User: The target is large ribosomal subunit protein uL22 from Planctomycetota.

Target sequence: MSFRAAHRYARISPRKVRPLADMIRGRFADEALDILRYQPHRGARMLEKVLRSALGNAQDPDQNPGQTIRVDRLVVVDARVDGGPMFKRMRPRARGMAFLIKKRTSHIHVALEDINEL

Starting nanobody, numbered sequentially along its chain: EVQLVESGGGVVQPGRSLRLSCAASGFTVSDYSMHWVRQAPGKGLEWIGNIFSDGLTRYNPSLKSLVTISRDDSTNTLYLQMNSLRAEDTAIYYCARMDIRYRREGSGRLFDSWGKGTLVTVSS

Expert: Every structure and effect on binding here is a computed estimate, presumably reasonable but not measured.

User: Would you expect R to E at position 103 of the nanobody to destabilise the complex?

Expert: Yes, the complex is likely destabilised, so the starting design remains the incumbent. R103, in CDR3, rests against target V77. The mutant cannot be placed reliably, so its contacts are unknown, though a negative charge may be unwelcome near target E113.

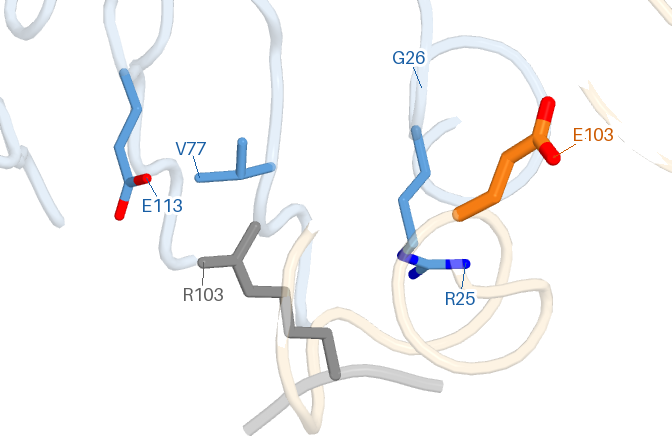
R to E at position 103, overlaid on the earlier pose, with the old side chain gray, the new one orange and target R25, G26, V77 and E113 blue. Only one of the repeated predictions is pictured each time, with dashes for its possible hydrogen bonds; the description keeps to bonds found in a majority of the models.

User: Suppose someone swaps E to Q at position 105. Is that an upgrade for binding?

Expert: No, it is predicted to be a wash, and the incumbent stays. E105 in CDR3 forms a salt bridge with target R4 but also sits near the negative target D78. Neutral glutamine makes no lasting contact, so the lost attraction and the relieved repulsion may cancel.

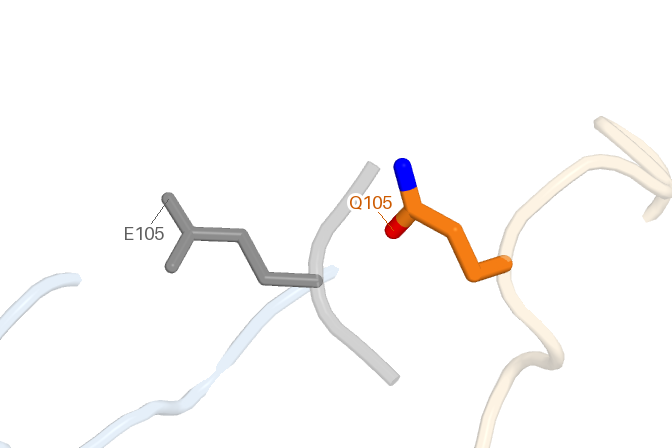
E to Q at position 105, with the old binder overlaid on the new pose and no target residue near enough to draw.

User: Tell me what R to K at position 101 does to affinity.

Expert: It raises predicted affinity, and the K101 variant becomes the incumbent. The arginine at this CDR3 position has no persistent partner, and lysine only grazes target R25. The contacts do not explain the gain.

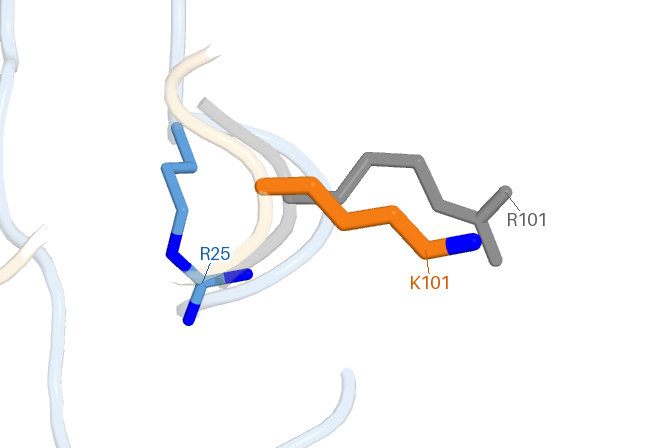
R to K at position 101, with target R25.

User: Would R to S at position 104, together with E to G at position 105, destabilise the complex?

Expert: Yes, it is likely less stable, and neither mutation is kept. In CDR3, R104 lies near the similarly charged target R80, whereas S104 touches and hydrogen-bonds to target D78. G105, however, gives up the contact with target S2 and the salt bridge to target R4. That loss, or a floppier loop, may outweigh the new bond, but this round does not separate the mutations.

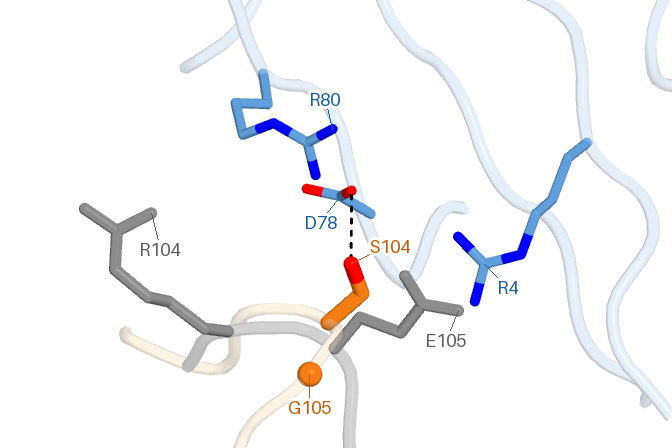
R to S at position 104 and E to G at position 105, with the old binder overlaid on the new pose beside target R4, D78 and R80.

User: Would F to W at position 111 be an upgrade?

Expert: No, the prediction is a large downgrade, so F111 stays. This CDR3 ring nestles against target I115 and L118. The tryptophan variant has no dependable pose, possibly because its larger ring does not fit that hydrophobic spot.

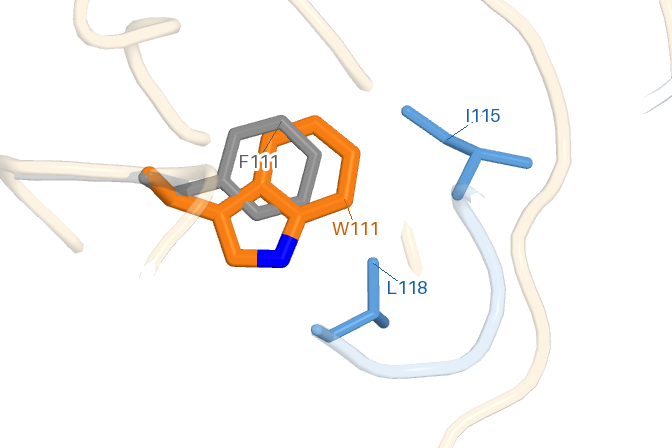
F to W at position 111, overlaid on the earlier pose with target I115 and L118.

User: What does F to Y at position 52 do to affinity?

Expert: It raises predicted affinity greatly, and Y52 joins K101 in the incumbent. F52, in CDR2, lies against target R27, F28 and E31. Tyrosine still leans on R27 and E31 and adds hydrogen bonds to E31 and the backbone of F28. Its hydroxyl seems to satisfy polar groups that phenylalanine can only cover.

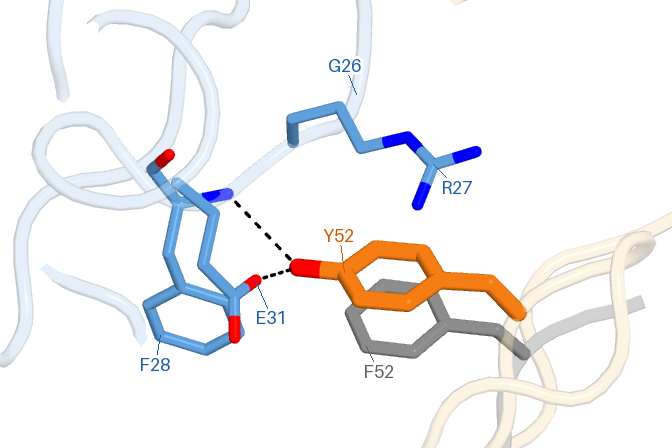
F to Y at position 52, with target G26, R27, F28 and E31.

User: Do you expect R to E at position 58, plus E to T at position 105, to destabilise the complex?

Expert: Yes, severely, by the prediction, and the incumbent holds. R58 in CDR2 forms salt bridges with target D30 and E31 and a hydrogen bond to the backbone of target D72. E58 keeps a contact with target F28 but faces those acids with a negative charge. T105 loses the bridge to target R4 and just brushes target D78.

The binder also shifts: its I100 leaves target R25 and V77, while its P61, M98 and Y102 find new contacts. The charge reversal is the likelier cause, though it is not tested alone.

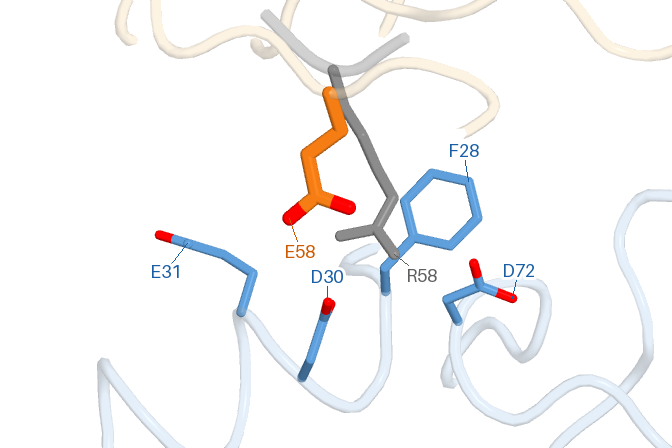
R to E at position 58, with target F28, D30, E31 and D72.

User: Suppose the next round brings I to L at position 100 and R to Y at position 103. Is that an upgrade?

Expert: Yes, a predicted upgrade, and both CDR3 mutations enter the incumbent. L100 keeps the contacts with target R25 and V77 but drops G26. R103 enters this round salt-bridged to target E113; tyrosine hydrogen-bonds to it instead and lies against both it and V77. Binder E105 loses a contact with target A111. A ring with a polar tip may suit this mixed surface, but neither mutation can take the credit alone.

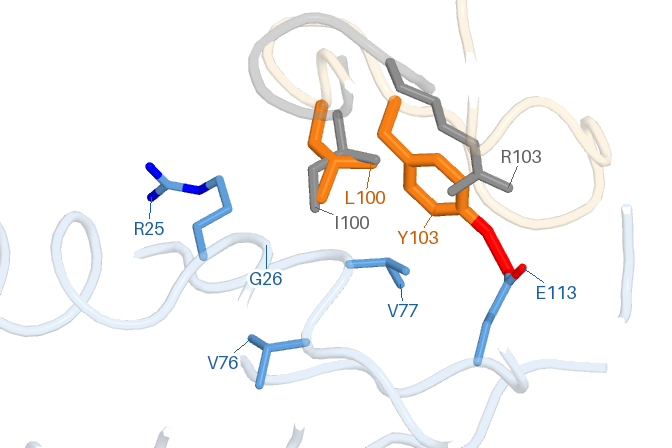
I to L at position 100 and R to Y at position 103, with target R25, G26, V76, V77 and E113.

User: Tell me what D to Y at position 54, with L to D at position 100, does to affinity.

Expert: It lowers computed affinity sharply, so both are dropped. D54 in CDR2 forms a salt bridge with target R27, which tyrosine replaces with packing and a hydrogen bond. D100 loses target V77 and hardly reaches R25. The binder moves, separating its framework V37 and L45 from target L118 and breaking the bond from its Y52 to the target backbone. New contacts from binder M98 and L110 apparently do not compensate. Either mutation could be responsible.

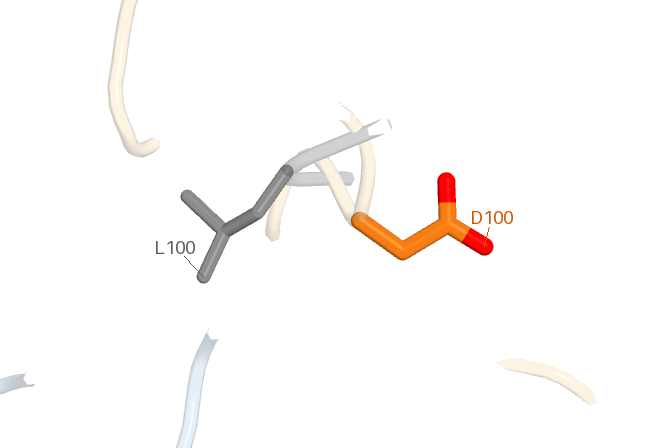
L to D at position 100, with the old binder overlaid on the new pose and no target residue near enough to draw.

User: Would D to F at position 54 destabilise the complex?

Expert: Yes, it is likely much less stable, and D54 stays. Phenylalanine cannot form the salt bridge with target R27, and no trustworthy pose emerges. Together with the previous round, this suggests that the negative charge matters here.

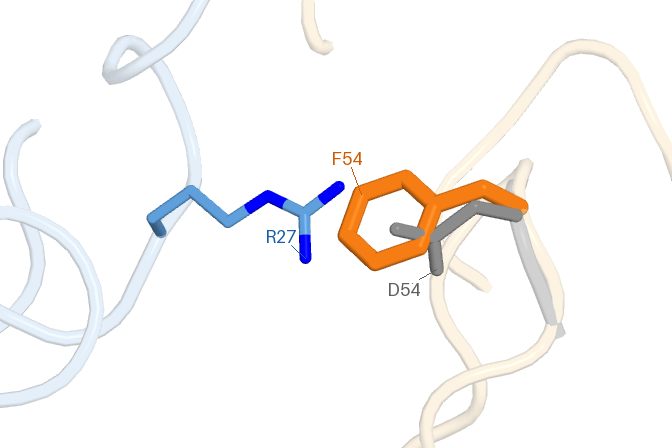
D to F at position 54, overlaid on the earlier pose with target R27.

User: Suppose someone tries Y to K at position 52. Does that improve binding?

Expert: No, it is modelled as a steep downgrade, leaving the incumbent in place. Lysine gains a salt bridge with target E31 but loses the ring's packing on R27 and E31 and the hydrogen bond to the F28 backbone. Binder R58 also stops pressing against target E31. Matching charge appears to be a poor substitute for tyrosine's fit.

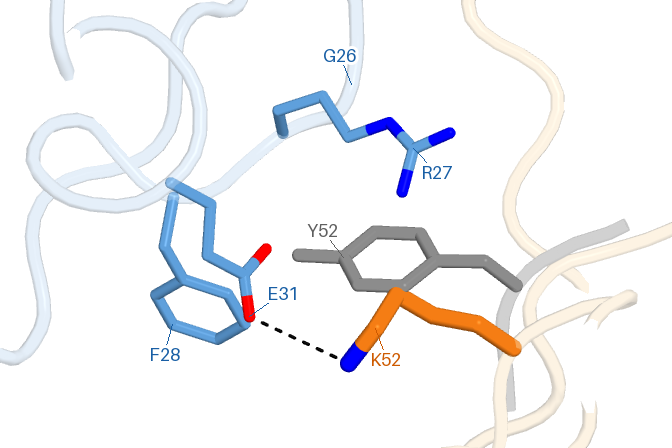
Y to K at position 52, with target G26, R27, F28 and E31.

User: What happens to affinity with Y to L at position 52 and E to G at position 105?

Expert: It is predicted to fall, and neither is carried forward. Leucine still touches target R27 but loses E31 and tyrosine's hydrogen bonds. Glycine gives up target S2 and the salt bridge with R4, which it now scarcely reaches. The pairing leaves each mutation's share unclear.

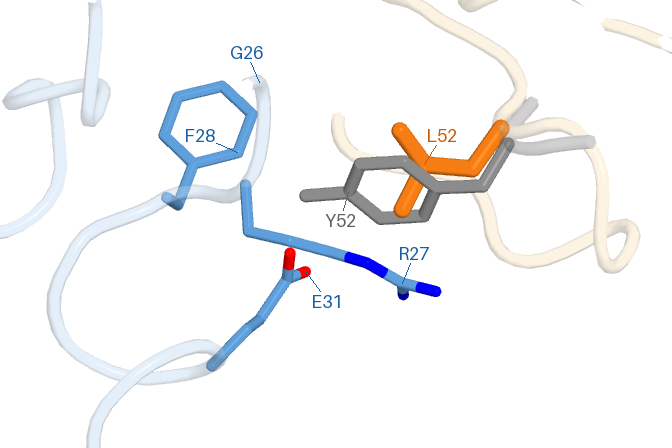
Y to L at position 52 in the double mutant, with target G26, R27, F28 and E31.

User: Would you expect Y to L at position 52 alone to destabilise the complex?

Expert: Yes, it is likely destabilised a great deal, so Y52 stays. Leucine again keeps only target R27, suggesting that losing the ring and hydroxyl is costly in itself. The contacts do not explain why the drop is milder when G105 is also present.

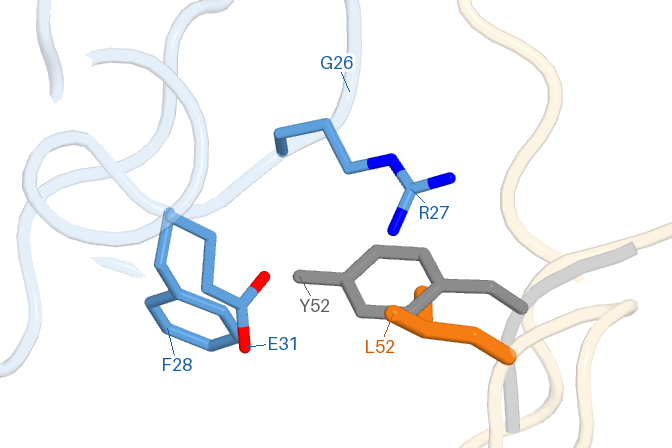
Y to L at position 52, with target G26, R27, F28 and E31.

User: Is Y to W at position 52 an upgrade?

Expert: No, a downgrade is expected, and the incumbent is unchanged. Tryptophan lies against target G26 and R27 but lacks the hydrogen bonds to F28 and E31. Elsewhere, binder E105 trades packing on target R4 for A111, and binder G106 gains a backbone hydrogen bond to target E113. An aromatic ring seems to preserve some of the fit, since the loss is smaller than with lysine or leucine alone.

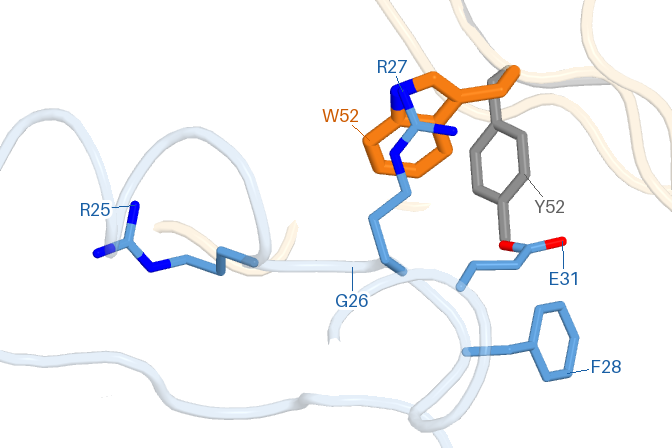
Y to W at position 52, with target R25, G26, R27, F28 and E31.

User: Tell me what R to A at position 58 does to affinity.

Expert: It lowers predicted affinity, so R58 is retained. Alanine still touches target F28, and binder W47 gains a contact with target R73, but the salt bridges to target D30 and E31 and the bond to the D72 backbone vanish. The drop is smaller than in the round containing E58, consistent with removing the charge costing less than reversing it, although that round also changes position 105.

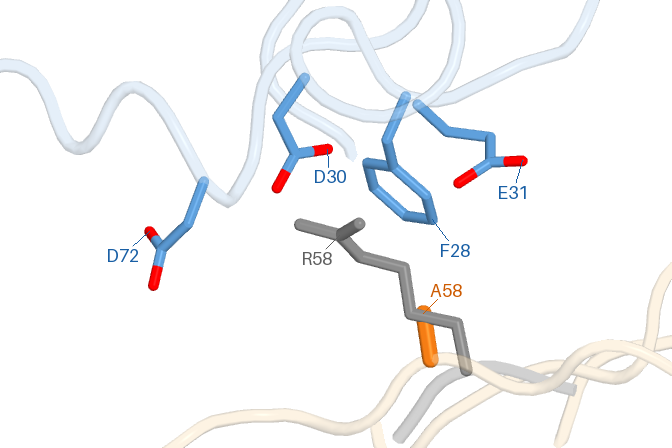
R to A at position 58, with target F28, D30, E31 and D72.

User: Which design comes out best overall?

Expert: The incumbent, with F to Y at position 52, I to L at position 100, R to K at position 101 and R to Y at position 103. It is predicted to bind far better than the start, and its interface is modelled with confidence.

Final sequence: EVQLVESGGGVVQPGRSLRLSCAASGFTVSDYSMHWVRQAPGKGLEWIGNIYSDGLTRYNPSLKSLVTISRDDSTNTLYLQMNSLRAEDTAIYYCARMDLKYYREGSGRLFDSWGKGTLVTVSS

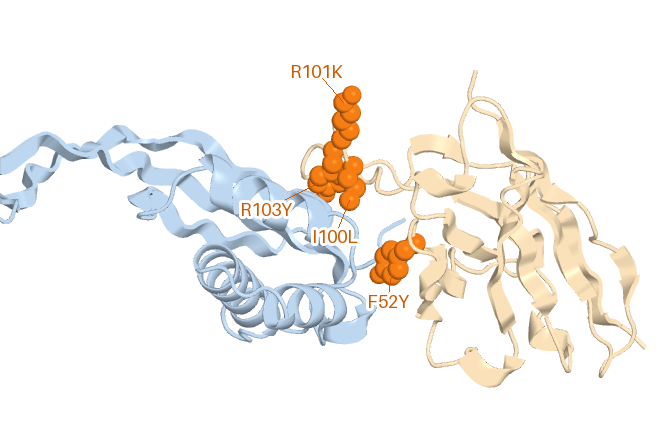
The whole final complex, with the target pale blue, the binder pale orange and the side chains that differ from the start as orange spheres.

User: What does this target want from a binder?

Expert: In CDR2, the predictions favor tyrosine at 52, packing and hydrogen-bonding around target R27, F28 and E31. They also favor complementary charges on either side: an acid at 54 for target R27, and arginine at 58 for target D30 and E31.

In CDR3, they favor L100 and Y103 as a pair over target V77, with the tyrosine bonding to target E113. Lysine is preferred to arginine at 101 for no evident reason, and the salt bridge from 105 appears dispensable. Hydrophobic L110 and F111, with framework V37, L45 and W47, cover target I115 and L118, though only 111 is varied among these.

The predictions argue against replacing Y52 or D54, removing or reversing the charge at 58, enlarging F111 to tryptophan, and placing an acid at 103 or, less certainly, at 100.